A nanobody against a Leptospira anti-sigma factor antagonist

Target sequence: MEITVQDDIHIIKIAGSILQSDSEELDRNLSEHNFDPSPKIIIDLTEVNHICSTALGIIVSYKKKFKSAEGDIIIVINDEDLLQLFEITMLDKVFKIVPNIEDAFDEFKLNP

Starting nanobody (VHH) sequence: QLQLVESGGGLVQAGGSLRLSCTASGSVDIMGWFRQGPGKEREFVASIDVIDDITYYADSVKGRFTISRDNAKNTLYLQMNSLKSEDTAVYYCAAVGDGHDGHLRIHWGKGTRVTVSS

Folding the sequences together gives this model.
Amino acid sequence: MEITVQDDIHIIKIAGSILQSDSEELDRNLSEHNFDPSPKIIIDLTEVNHICSTALGIIVSYKKKFKSAEGDIIIVINDEDLLQLFEITMLDKVFKIVPNIEDAFDEFKLNP
Amino acid sequence: QLQLVESGGGLVQAGGSLRLSCTASGSVDIMGWFRQGPGKEREFVASIDVIDDITYYADSVKGRFTISRDNAKNTLYLQMNSLKSEDTAVYYCAAVGDGHDGHLRIHWGKGTRVTVSS
């Protein structure tokens, strides 16, 4: 998991499989990162193969936290199986999902 | 391992109704329907959470389709009303279940064909 900052946007890149055993580290890394008070966040899942329900729940909890602080999370998915997982689980109603990172930056530009 | 068996597809005139069924062979957390029309990509139709019965619909089917479940039979239904030619597709049952490692995976049925004639 790698976190970078570009144009005041925090980019969280995750790769491989996000197992239940990885979820505590995910939560710890997110809780220890110094976000802005109203953060704009991109979660890049383009290199993710599988994700567990616990990790999804953690990401949802951070969405609620940042939204209450007038920030937001945009998710990048280009894999059809992962996108369909977000659709059937109703997570595409919770998150704005875009197919590439350029679209995520554009989305934040349109809604500063 | 998880088996999903669809039924209820067929030929129906526009404005008509059809009810699809899907029986799951094992425990699932979420069930739903996708469809693939001629020359189109597979698209989401509707889903239902098995525990709390919260439902979600694609905008194109809201108000016309109703998803429901019979827990005793482990069976998912899609009631399709006011059918349009645009609803012509192969309809796929889909289910999400926890693996022992907590992985969320979609399991797919073989599909059932719905043809809406004008």

The site on the Leptospira anti-sigma factor antagonist had two parts. On a helix, target Ile88 was surrounded by binder Ile30, Phe34, Phe44, Ser47, Val96 and Ile106. At a neighbouring loop, binder Leu104 formed a backbone hydrogen bond with target Ile51, while binder His103 lay against target Leu19 and His50. Numbering is sequential along each chain and follows no antibody scheme. All structures and outcomes were computed, so experiments might show different effects.

The first candidate changed binder Gly32 to Trp, His103 to Val and Leu104 to Phe, and was a far poorer predicted binder than the start. No reliable binding geometry emerged. Gly32 had been close to target Ile88, and Leu104 against target Cys52, Ser53 and Leu85, so the new rings may have crowded the interface, though no single edit could be blamed.

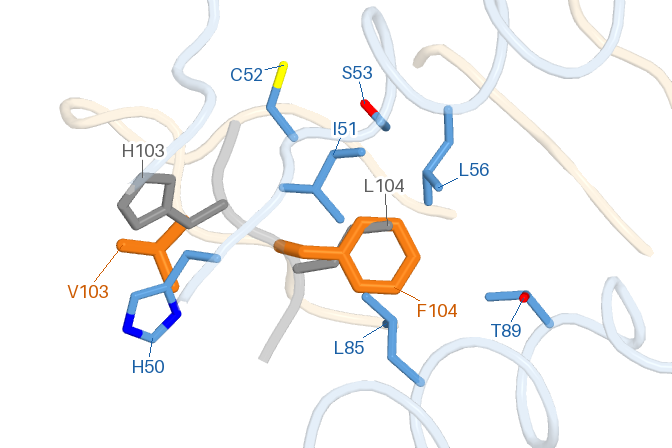
Binder Leu104 to Phe and His103 to Val, with old side chains in gray, new ones in orange, and target residues including His50, Cys52 and Leu85 in blue. Here and below, any dashes link polar atoms that lie close in one sampled model; the description keeps to bonds found in a majority of the models.

Changing only binder Leu104 to Ile also greatly reduced predicted binding. The nanobody could no longer be placed with confidence. Isoleucine is the same size as leucine but branches nearer the backbone, which suggested that shape mattered beside target Cys52 and Leu85.

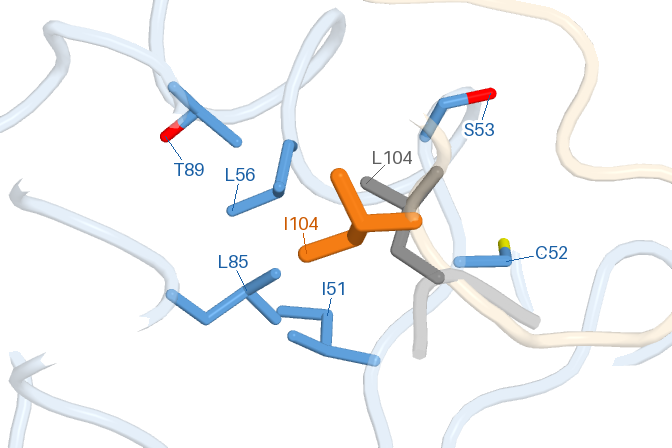
Binder Leu104 to Ile near target Ile51, Cys52 and Leu85.

Binder Asp98 to Asn left predicted binding about unchanged from the start. Aspartate had no lasting target contact and asparagine only grazed target Ser53, so the charge appeared to matter little. The edit was not kept.

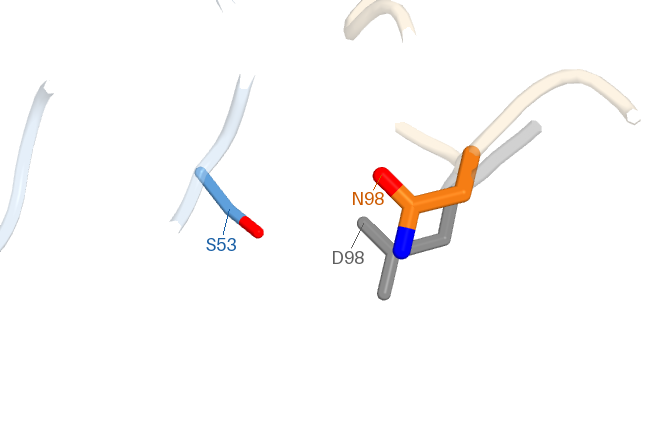
Binder Asp98 to Asn beside target Ser53.

Binder His103 to Leu was expected to enhance affinity greatly, and this became the best design so far. Leucine retained the contacts with target Leu19 and His50 and also reached Ser17, Ile51 and Cys52. A branched, nonpolar side chain probably fitted this partly hydrophobic patch better than a polar ring.

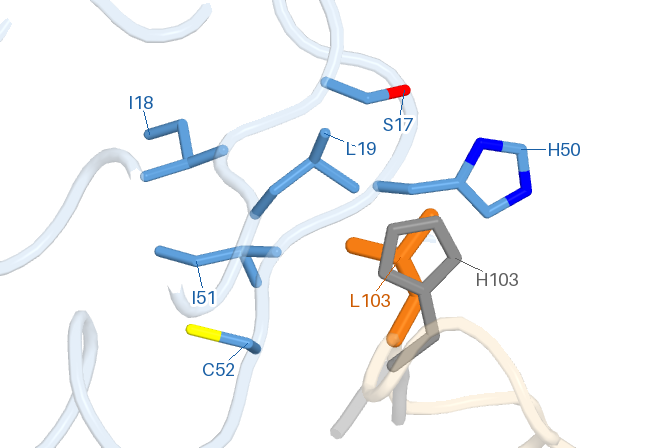
Binder His103 to Leu among target Ser17, Leu19, His50, Ile51 and Cys52.

On that design, binder Leu103 to Met, Leu104 to Val and Arg105 to Ser together gave a much poorer predicted binder. Position 103 lost target Ser17 and Cys52, position 105 lost target His50, and binder Ile106 came away from target Leu85. A new backbone hydrogen bond from binder Gly102 to target Ser53 apparently could not offset the thinner packing.

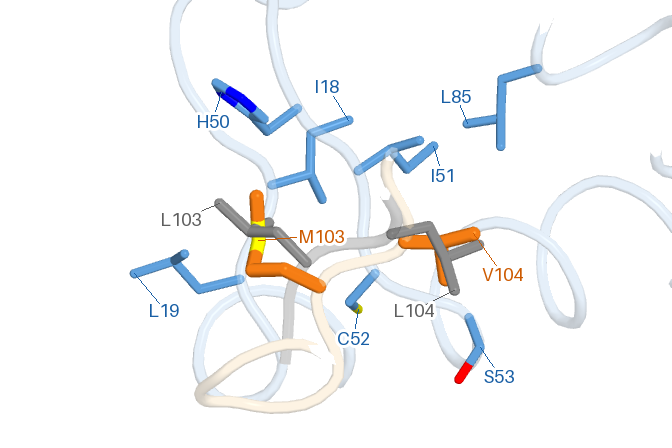
Binder Leu103 to Met and Leu104 to Val near target Leu19, His50 and Leu85.

With binder Leu104 to Val alone, predicted binding was reduced. Valine kept the backbone bond to target Ile51 and the same packing partners, but binder Ile106 again lost target Leu85. In this setting, the shorter side chain may have changed how its neighbours sat against the helix.

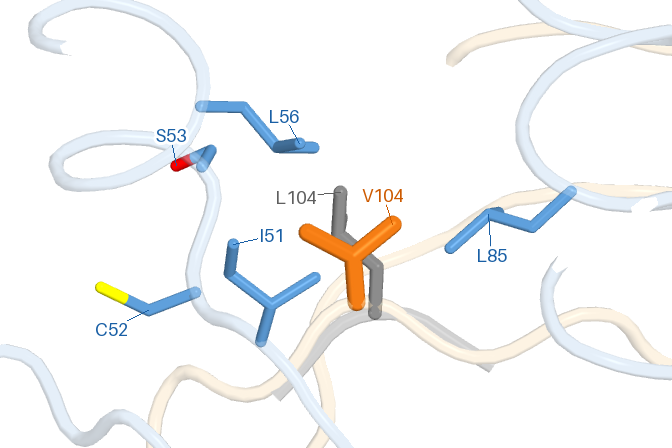
Binder Leu104 to Val near target Ile51, Ser53 and Leu85.

Binder Ala94 to Leu was expected to reduce affinity sharply. Alanine had just reached target Ile88, whereas the leucine candidate yielded no dependable complex. There was probably too little room for a larger side chain among the binder residues already surrounding that isoleucine.

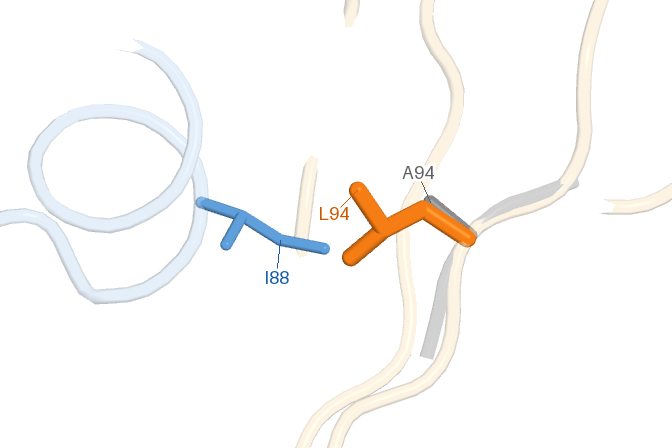
Binder Ala94 to Leu beside target Ile88, overlaid on the earlier design's pose.

A candidate combining binder Thr55 to Phe, Val96 to Leu and Asp98 to Leu was a far poorer predicted binder. Val96 had rested against target Leu85 and Ile88, while the other two only skimmed the target. Added bulk may have disturbed that fit, but the new arrangement was too uncertain to show which edit mattered.

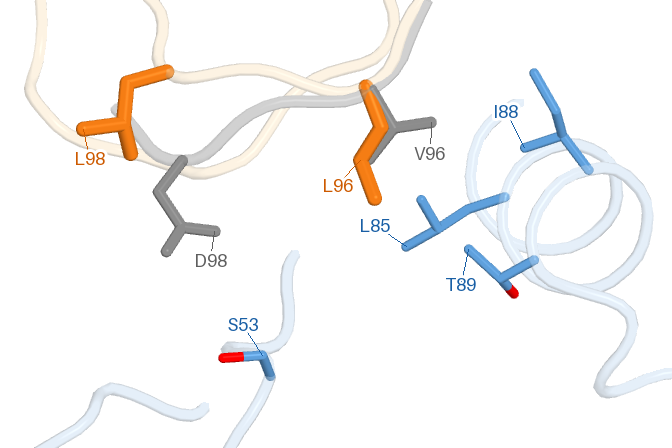
Binder Val96 to Leu and Asp98 to Leu near target Ser53, Leu85 and Ile88, overlaid on the earlier design's pose.

After binder Ile54 to Val, predicted binding was essentially unchanged. Both side chains lay against target Met90, so the extra carbon seemed dispensable. The best design so far kept its isoleucine.

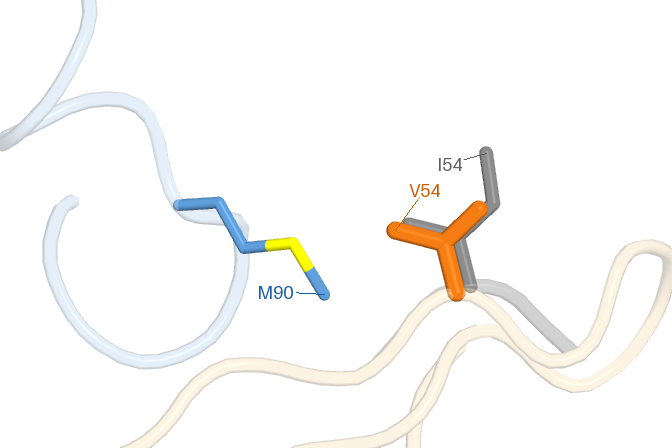
Binder Ile54 to Val beside target Met90.

Binder Leu104 to Tyr strongly reduced predicted binding. The ring reached target Leu56 and Thr89, and binder Asp98 gained a hydrogen bond to target Ser53. However, position 104 lost both its backbone bond to target Ile51 and its contact with target Leu85. Accommodating the ring probably pulled the binder's backbone away from the target loop.

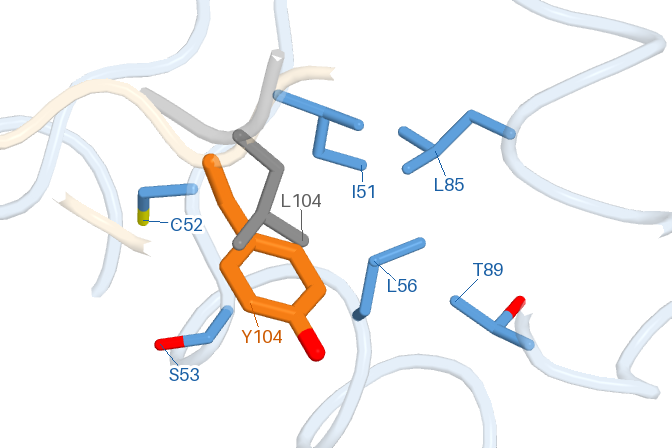
Binder Leu104 to Tyr among target Ile51, Leu56, Leu85 and Thr89.

Together, binder Asp98 to Ile, Leu104 to Val and Arg105 to Ser were expected to reduce affinity greatly. Position 98 still only brushed target Ser53, while binder Ile106 lost target Leu85 and position 105 lost target His50. Both candidates pairing Ser105 with Val104 fared worse than Val104 alone, hinting that the arginine was useful, although its edit was never isolated.

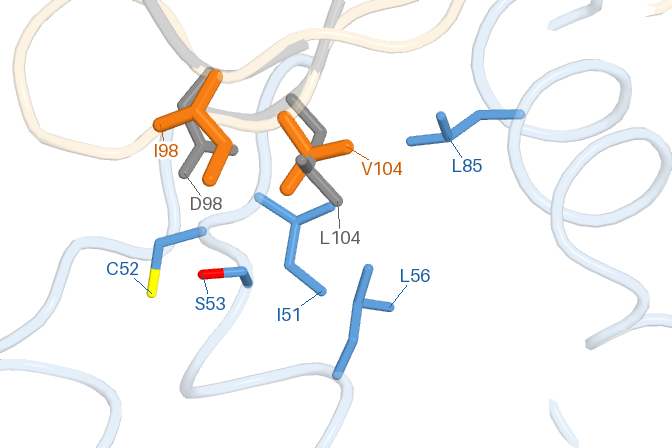
Binder Leu104 to Val and Asp98 to Ile near target Cys52, Ser53 and Leu85.

Binder Leu103 to Gln made a poorer predicted binder. Glutamine held on to target His50 but gave up Ser17, Leu19, Ile51 and Cys52. This supported the inference that the patch preferred a nonpolar partner.

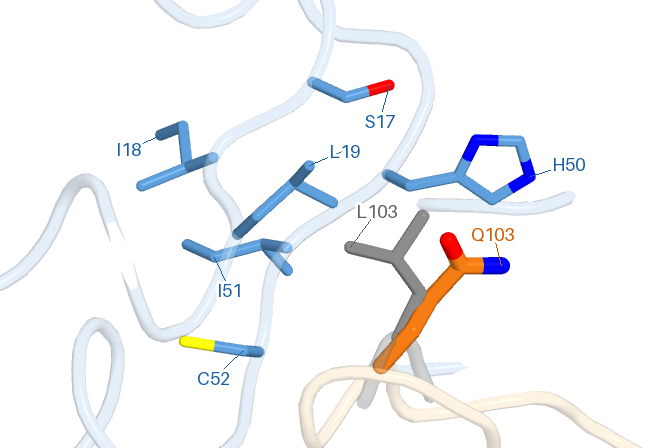
Binder Leu103 to Gln near target Ser17, Leu19 and His50.

With binder Asp53 to Gly, Asp98 to Ile and Ile106 to Leu, predicted binding was improved, and all three joined Leu103 in the best design so far. The contacts did not explain the gain. Binder position 53 stayed off the target, position 98 stayed at the fringe, and Leu106 met target Gln84, Leu85 and Ile88 just as isoleucine had. Binder Leu104 even lost its contact with target Cys52.

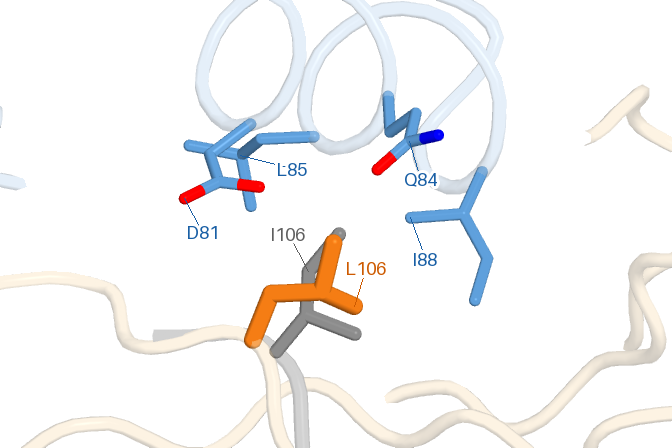
Binder Ile106 to Leu near target Asp81, Gln84, Leu85 and Ile88.

Adding binder Asp29 to Tyr and Leu104 to Val to this new design greatly reduced predicted binding. Neither residue at position 29 engaged the target consistently, and valine kept the backbone bond to target Ile51 while touching Cys52, Ser53 and Leu85. The contacts offered no clear cause.

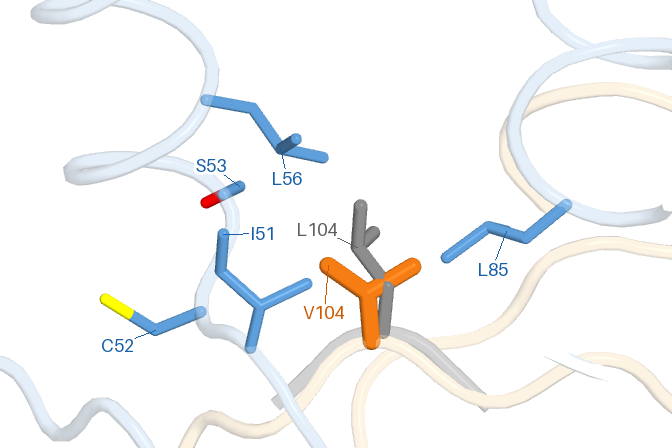
Binder Leu104 to Val among target Cys52, Ser53 and Leu85.

Binder Leu104 to Val by itself, on the same design, left predicted binding about unchanged and was not kept. Valine preserved leucine's contacts, and binder Gly102 gained a backbone bond to target Ser53. This implicated Tyr29 in the preceding loss, at least alongside valine. It also suggested that valine's cost depended on its surroundings: binder Leu106 stayed against target Leu85, where Ile106 had come away.

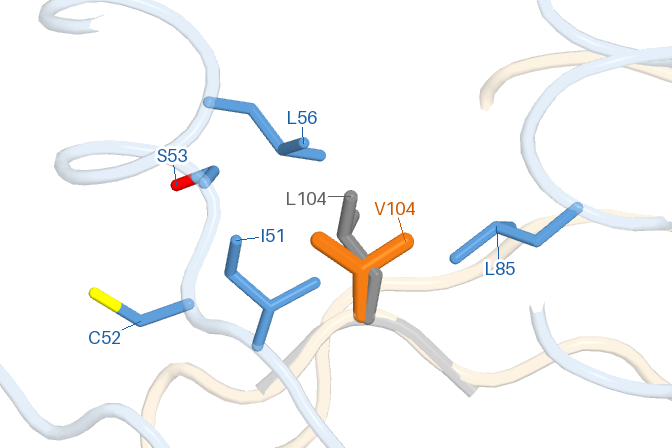
Binder Leu104 to Val near target Ile51, Leu56 and Leu85.

Binder Val28 to Thr made no appreciable difference to predicted binding and was not carried forward. Neither residue had a persistent target contact, so the added hydroxyl presumably had little to gain or disturb.

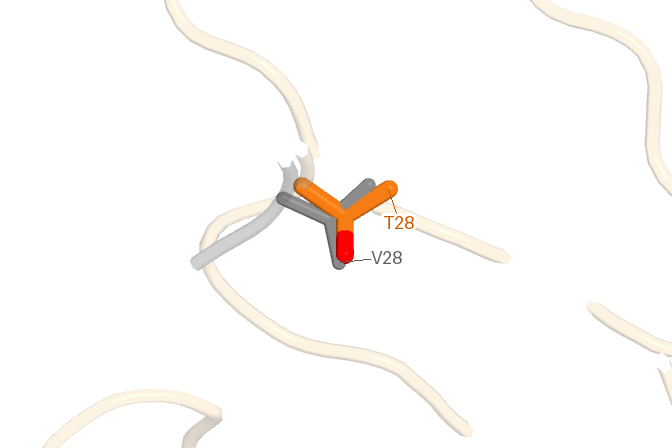
Binder Val28 to Thr, with no target residue near enough to be drawn.

Binder Ile51 to Gly and Gly97 to Thr produced a better predicted binder, and both edits were kept. Neither position made steady contact with the target before or after, but binder Gly102 gained the backbone hydrogen bond to target Ser53. An indirect adjustment of the binding loop was plausible, though neither edit could be credited separately.

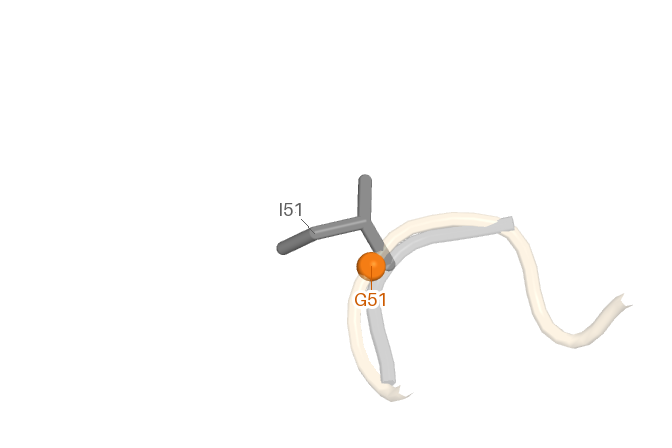
Binder Ile51 to Gly, with no target residue near enough to be drawn.

That candidate was the best overall, a far better predicted binder than the start, with a confidently modelled interface. It carried Ile51 to Gly, Asp53 to Gly, Gly97 to Thr, Asp98 to Ile, His103 to Leu and Ile106 to Leu.

Final nanobody sequence: QLQLVESGGGLVQAGGSLRLSCTASGSVDIMGWFRQGPGKEREFVASIDVGDGITYYADSVKGRFTISRDNAKNTLYLQMNSLKSEDTAVYYCAAVTIGHDGLLRLHWGKGTRVTVSS

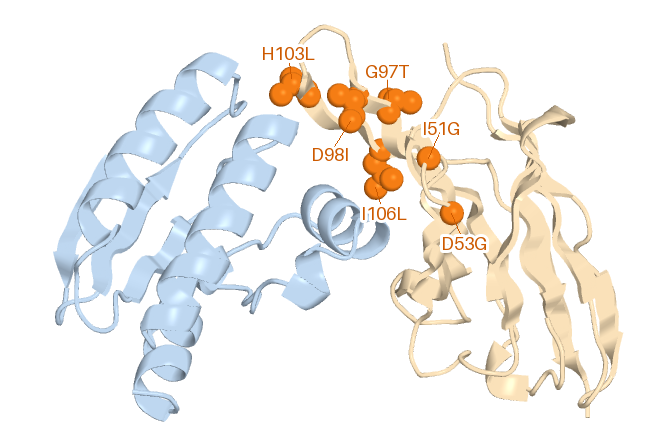
The final complex, with the target in pale blue, the binder in pale orange and side chains that differ from the start as orange spheres.

For this target, the predictions favored a largely hydrophobic cradle around target Ile88, built from binder Ile30, Phe34, Phe44, Val96 and Leu106, with binder Ser47 hydrogen bonding to that isoleucine's backbone. Binder Tyr56 and Trp108 flanked it, on target Met90 and Gln84 respectively. At the loop, they favored leucine at binder 103, against target Leu19 and His50 through Cys52, which was the clearest single gain. They also favored leucine at binder 104, bonded through its backbone to target Ile51 and reaching across to target Leu85. Valine matched it there in only one setting. The backbone bond from binder Gly102 to target Ser53 was part of the final interface but did not guarantee improvement.

The predictions argued against polar histidine or glutamine at binder 103, isoleucine or tyrosine at 104, and extra bulk at 94. Less directly, they counselled caution over enlarging binder positions 32 and 96, removing Arg105 or placing tyrosine at 29.